Researcher: How does a binder hold on to helices whose few hydrophobic side chains lie scattered among charged ones? That is the problem posed by this hemerythrin-like domain-containing protein from Bacteroidota.

The target is: MENQTYNIATLHKEIVEWKELVLLVRDEIAIFEHQLGELLSSPQEMDVMQFAQHFESQFIRHKEVSDELFHDLKIADHNLKVILERNPEMESVEGLDHEELRDRVQTYEKLFNELKGNYRHFLAAALS

The starting 90-residue minibinder is: DDDDDDKKETIKEIKKELFKEMDNNGKHFRKFRKLLIAFFFELLKEARKNGDNDEVEELLELFEEVRDNWLEKRRKHMEELVEQVNKIEQ

Structure prediction before any mutation:
Amino acid sequence: MENQTYNIATLHKEIVEWKELVLLVRDEIAIFEHQLGELLSSPQEMDVMQFAQHFESQFIRHKEVSDELFHDLKIADHNLKVILERNPEMESVEGLDHEELRDRVQTYEKLFNELKGNYRHFLAAALS
Amino acid sequence: DDDDDDKKETIKEIKKELFKEMDNNGKHFRKFRKLLIAFFFELLKEARKNGDNDEVEELLELFEEVRDNWLEKRRKHMEELVEQVNKIEQ
């Protein structure tokens, strides 16, 4: 996997897309945190409060993963731009850890979708 | 040799412009995204104050649909730019 040849324009495109995905995930987490704050502004049963605290912790954890991933995507994009500056005619590169980044982004998105589904189910039950 | 160098400089310049276009679309997306989230916060706040829990769920679904549609349009546009870069390099 690490020895694959990658089209540089495609690499840049994918990194930009992944950075945008991470920013959108953070926006959704901010929406969920706001909703959770509104829910907890009223007295709640103990089990609702315990689930809410669980989701608050999960959102904090996921935001930490988001920031780390975004940072690494920024570094990957910078390294690509340095390669292009030094070799402007270059169309492809080898030996980049791009597949690792792709796997991280795919896992990141999958885990967020699972968290989102669980949260929405909780919210629907809490509001009913 | 000299013609070859001029061609390389021209390709380099066009490539830089296309890469800027990819980044500029990302910058515009980020600005739009901030406005969109602020707008959704206000709509969700009003729905909660009115006790309209069905609307809260509908707004969450709408945000997801707007997000997915925007990402797909961005992906398609950037595919076109990559194709332009690859065509120029040939």

Modeller: Every structure and outcome here is computed, not measured. Each design is compared with the parent, the best so far. Swapped residues are the binder's, and the partners they touch are the target's.

Researcher: Leu71 rests on Leu24, and Glu89 sits against like-charged Glu91. Would Leu71 to Lys with Glu89 to Arg hurt the grip?

Modeller: Yes, predicted binding weakens sharply. Arg89 gains a salt bridge to Glu91 and Lys71 still touches Leu24, but binder Arg74 loses its bridge to Glu20. Placing charge against a leucine may be costly.

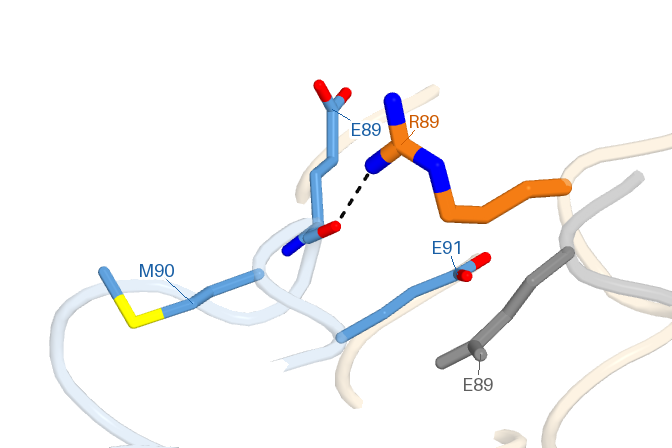
Glu89 to Arg near target Glu89, Met90 and Glu91, with the old side chain gray, the new orange and target residues blue. In every panel, a dashed line is a polar contact in that particular model; the text goes by what most predictions agree on, which may be fewer bonds.

Researcher: Phe29 touches Glu20 and Leu24, while Leu60 touches Gln35 and Arg120. Should I worry about Phe29 to Leu with Leu60 to Ile?

Modeller: Yes, binding is predicted to worsen. Neither replacement keeps a steady contact, and the binder shifts. Shape apparently matters as well as hydrophobicity.

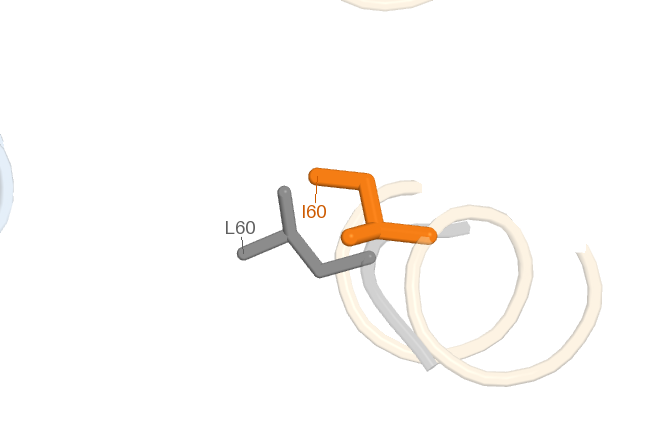
Leu60 to Ile, with the old binder overlaid on the new pose and no target residue close enough to draw.

Researcher: Met78 spans Lys13, Val16 and Glu17. Does Met78 to Ala with Leu60 to Tyr make a better binder?

Modeller: No, a poorer one is predicted. Tyr60 meets Phe32 and Arg120, but Ala78 reaches only Lys13, probably leaving a gap.

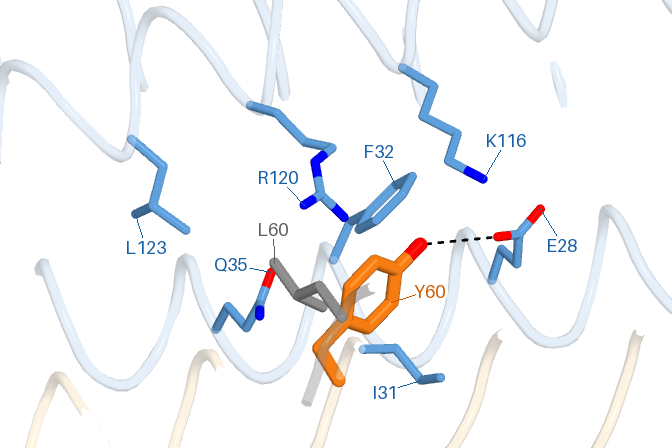
Leu60 to Tyr near target Phe32, Gln35 and Arg120.

Researcher: Lys12 leans on Pro88. How does Lys12 to Phe with Met78 to Val rank?

Modeller: Below the parent in predicted binding. Phe12 adds Leu84, but Val78 loses Val16 and Glu17, again suggesting that methionine's reach is useful.

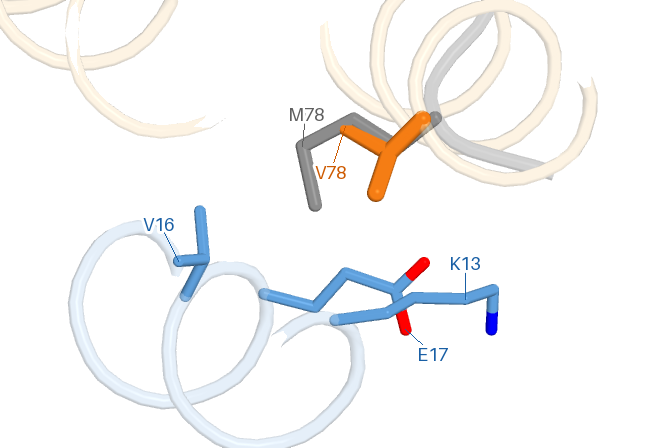
Met78 to Val near target Lys13, Val16 and Glu17.

Researcher: Asn53 hydrogen-bonds to the Leu127 backbone, and Phe63 covers Glu28 and Ile31. Would Asn53 to Val with Phe63 to His hurt?

Modeller: Yes, binding is expected to weaken. Val53 touches Leu127 without the hydrogen bond, and the more polar His63 only grazes Ile31. Either loss could matter.

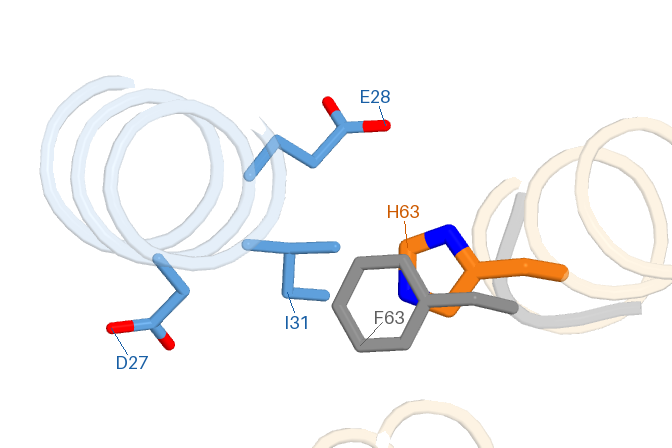
Phe63 to His near target Asp27, Glu28 and Ile31.

Researcher: Ile37 touches Asp27 and Ile31. Arg67 touches Leu24 and pairs with Glu28, near positive Lys116. Might Ile37 to Val with Arg67 to Leu wreck binding?

Modeller: No, predicted binding is about the same, so the parent stays. Val37 keeps both partners and Leu67 keeps Leu24. Relief from repulsion may offset the lost salt bridge.

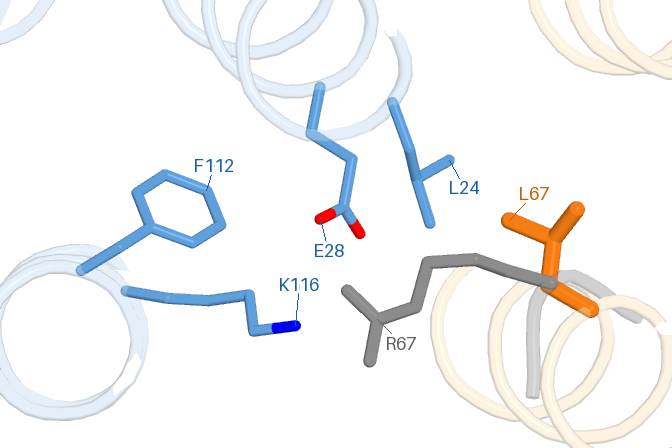
Arg67 to Leu near target Leu24, Glu28 and Lys116.

Researcher: Arg33 lies along Leu23 and Leu24 and pairs with Asp27, while Val82 touches Ala9 and Lys13. Is Arg33 to His with Val82 to Ile better?

Modeller: No, it is predicted to be far poorer. His33 loses Leu23 and trades the salt bridge for a hydrogen bond. Ile82 keeps its partners, but binder Val85 leaves Ala9. Arginine's length and charge probably suit leucines beside an acid.

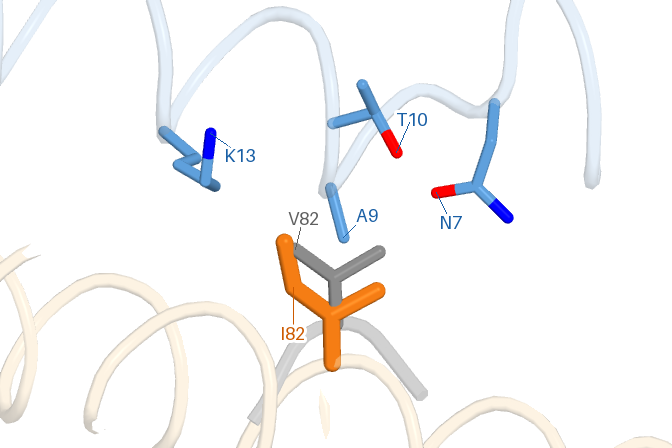
Val82 to Ile near target Ala9, Thr10 and Lys13.

Researcher: Leu71 touches only Leu24, and Asn86 hydrogen-bonds to Asn7. Where does Leu71 to Trp with Asn86 to Phe rank?

Modeller: Above the parent in predicted binding, so both swaps carry forward. Trp71 spans Glu17, Glu20 and Leu24, and Phe86 rests on Asn7. The broad indole plausibly helps by covering the glutamates' carbon stems, though neither swap is isolated.

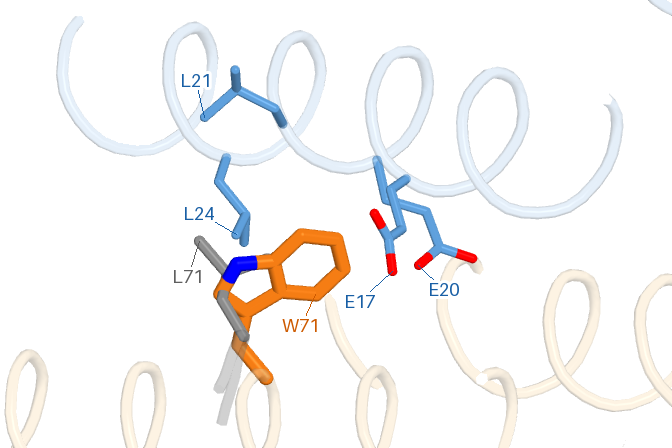
Leu71 to Trp near target Glu17, Glu20, Leu21 and Leu24.

Researcher: Phe19 nestles among Ile8, Ala9, His12 and Leu84, and Met78 still spans Lys13, Val16 and Glu17. Would Phe19 to Arg with Met78 to Ile hurt?

Modeller: Yes, predicted binding falls greatly. The binder cannot be placed reliably, so its new contacts are unknown. Charge in a largely hydrophobic patch is a plausible cause, but Ile78 may contribute.

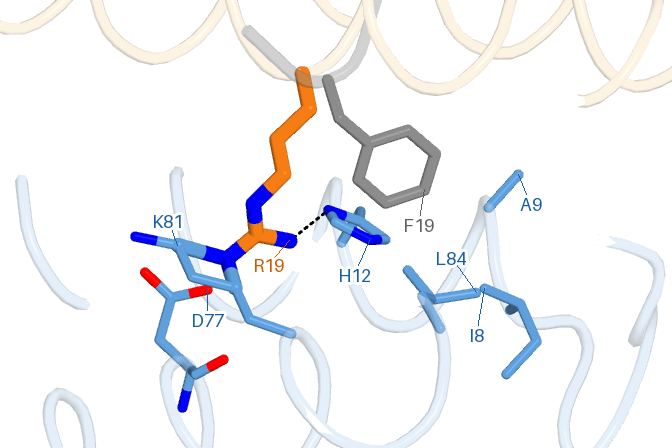
Phe19 to Arg near target Ile8, Ala9, His12 and Leu84.

Researcher: Arg30 touches Leu23 near positive Lys19, and Arg67 still pairs with Glu28. Should Arg30 to Ala with Arg67 to His worry me?

Modeller: Yes, binding is predicted to worsen. Ala30 has no stable partner, and His67 keeps Leu24 but exchanges the Glu28 bridge for a hydrogen bond to Asp27. Removing two positive charges beside an acidic stretch may be the cost.

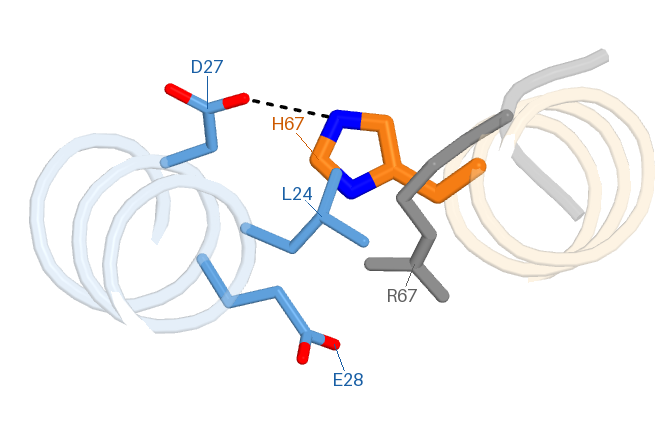
Arg67 to His near target Leu24, Asp27 and Glu28.

Researcher: Phe86 rests on Asn7, and Glu89, beside Glu91, now hydrogen-bonds to Asn7. Is Phe86 to Arg with Glu89 to Asn an improvement?

Modeller: No, modelled binding is much poorer. Arg86 hydrogen-bonds to Thr10, and Asn89 touches only Glu91. Both leave Asn7, though that may not explain so large a drop.

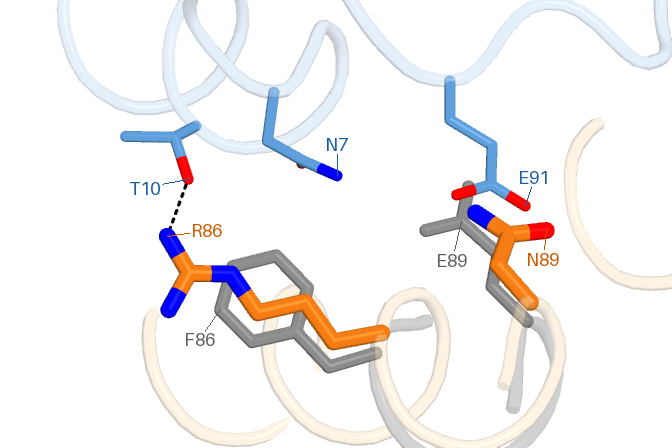
Glu89 to Asn and Phe86 to Arg near target Asn7, Thr10 and Glu91.

Researcher: Arg48 pairs with Glu38, as Arg67 does with Glu28. How does Arg48 to His with Arg67 to Ala rank?

Modeller: Far below the parent, by prediction. His48 still touches Glu38, but both bridges vanish, and binder Phe29 and Trp71 lose Leu24. The damage may reflect that wider loosening.

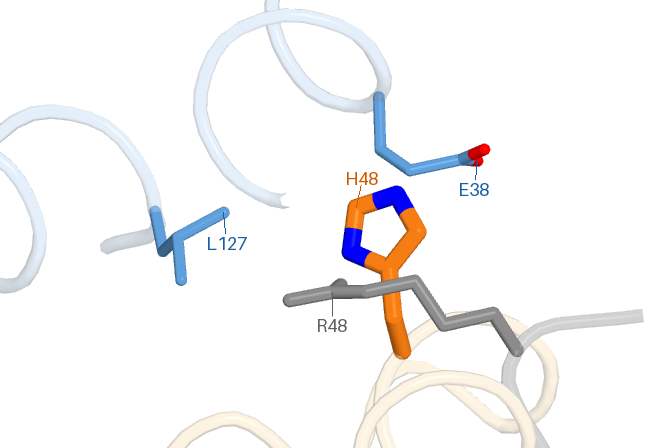
Arg48 to His near target Glu38 and Leu127.

Researcher: Arg74 forms a salt bridge with Glu20, and Phe86 touches Asn7. Would Arg74 to Phe with Phe86 to Lys hurt the grip?

Modeller: No, predicted binding improves greatly, making this the new parent. Phe74 covers Val16, Glu17 and Glu20, Lys86 keeps Asn7, and binder Arg30 takes over pairing with Glu20. The gain probably comes from burying more surface while that acid retains a partner.

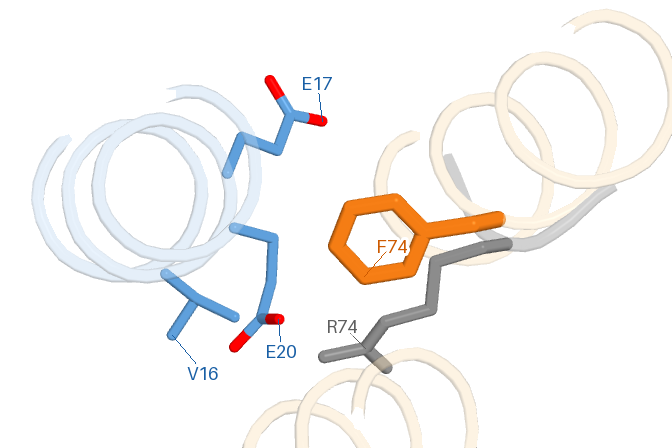
Arg74 to Phe near target Val16, Glu17 and Glu20.

Researcher: With Lys86 on Asn7 and Glu89 against Glu91, is Lys86 to Arg with Glu89 to Gln a risk?

Modeller: No, predicted binding holds steady, and the parent stays. Arg86 only brushes Asn7 and Thr10, while Gln89 touches Glu91 without repulsion. These effects may be small or cancel.

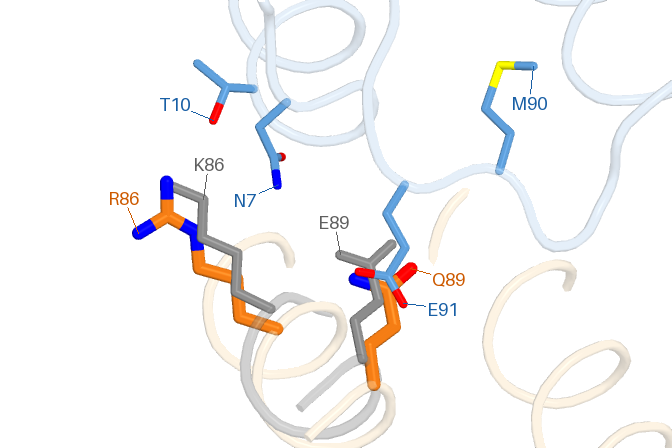
Glu89 to Gln and Lys86 to Arg near target Asn7, Thr10 and Glu91.

Researcher: Phe74 covers Val16, Glu17 and Glu20. Does Phe74 to Arg with Glu89 to Asn bind better?

Modeller: No, it is predicted to bind far worse. Arg74 reclaims Glu20 from binder Arg30 but loses the ring's packing, while Asn89 stays on Glu91. This supports a role for Phe74, although Asn89 also featured in an earlier large drop.

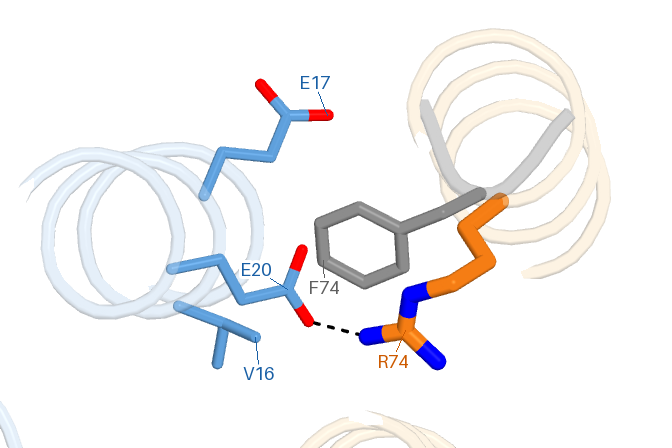
Phe74 to Arg near target Val16, Glu17 and Glu20.

Researcher: Phe40 touches Ile31, and Arg75 pairs with Glu17 near positive Lys13. Where does Phe40 to Arg with Arg75 to Asn rank?

Modeller: Level with the parent in predicted binding, so neither is kept. Arg40 still touches Ile31, while Asn75 scarcely reaches Glu17. Losing an attraction and a repulsion together may balance out.

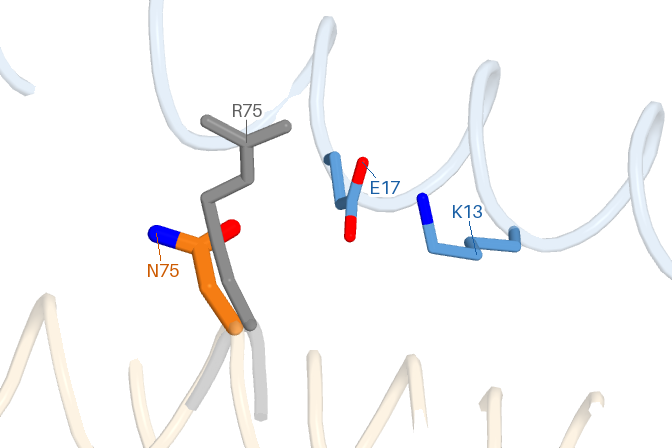
Arg75 to Asn near target Lys13 and Glu17.

Researcher: Arg67 still meets Leu24 and Glu28, and Glu89 meets Glu91. Would Arg67 to Ala with Glu89 to Gln hurt?

Modeller: No, binding is expected to hold, and the parent stays. Ala67 loses contact and Gln89 keeps Glu91. Arg67 looks dispensable here, so the earlier drop with Ala67 may reflect His48 or the different parent.

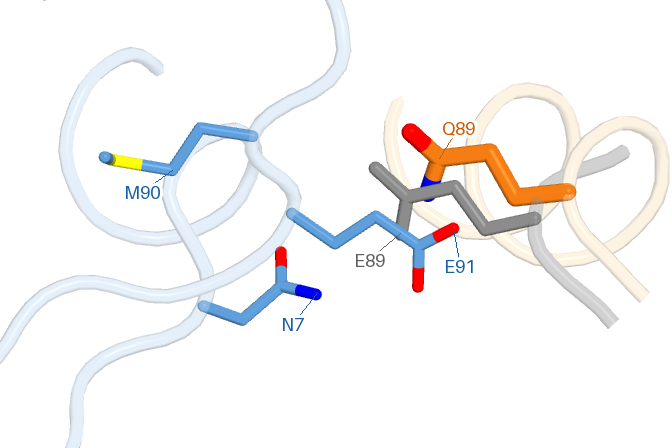
Glu89 to Gln near target Asn7, Met90 and Glu91.

Researcher: Arg30 now touches Leu23 and pairs with Glu20. Should I worry about Arg30 to Ala with Glu89 to Gln?

Modeller: No, predicted binding is about unchanged, and neither is kept. Ala30 just grazes Glu20, and Gln89 stays on Glu91. That bridge seems optional, pointing to packing as the likelier source of the gain with Phe74.

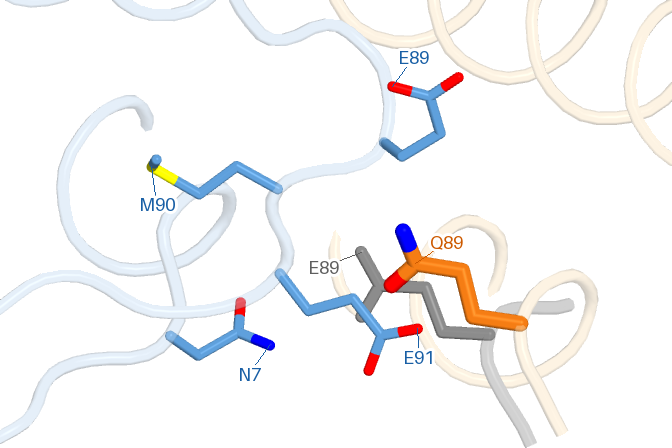
Binder Glu89 to Gln near target Asn7, Glu89, Met90 and Glu91.

Researcher: Which design is best overall?

Modeller: The one carrying Leu71 to Trp, Arg74 to Phe and Asn86 to Lys, predicted to bind far better than the start, with a confidently modelled interface.

Its sequence is: DDDDDDKKETIKEIKKELFKEMDNNGKHFRKFRKLLIAFFFELLKEARKNGDNDEVEELLELFEEVRDNWWEKFRKHMEELVEQVKKIEQ

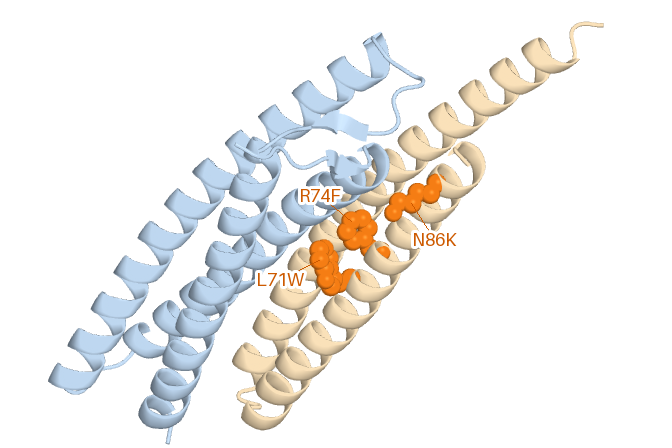
The final complex, with the target pale blue, the binder pale orange and side chains changed from the start as orange spheres.

Researcher: What does this target want from a binder?

Modeller: The predictions favor broad side chains covering both hydrophobic residues and the stems of charged ones, though paired swaps leave individual credit uncertain. On the binder's second helix, that means aromatic Trp71 and Phe74 over the target stretch from Val16 to Leu24, long Met78 across Lys13 to Glu17, and Phe63 on Ile31. On the first, they favor Phe19 in the patch around Ile8 and Leu84, Phe29 on Leu24, Arg33 paired with Asp27, and probably Arg48 near Glu38.

Binder positions 30, 37, 40, 67, 75, 86 and 89 tolerate some swaps, and salt bridges flanked by like charges seem to add little. The predictions argue against putting charge at binder positions 19, 71 or 74, or shortening the side chains at 29, 33, 63 or 78.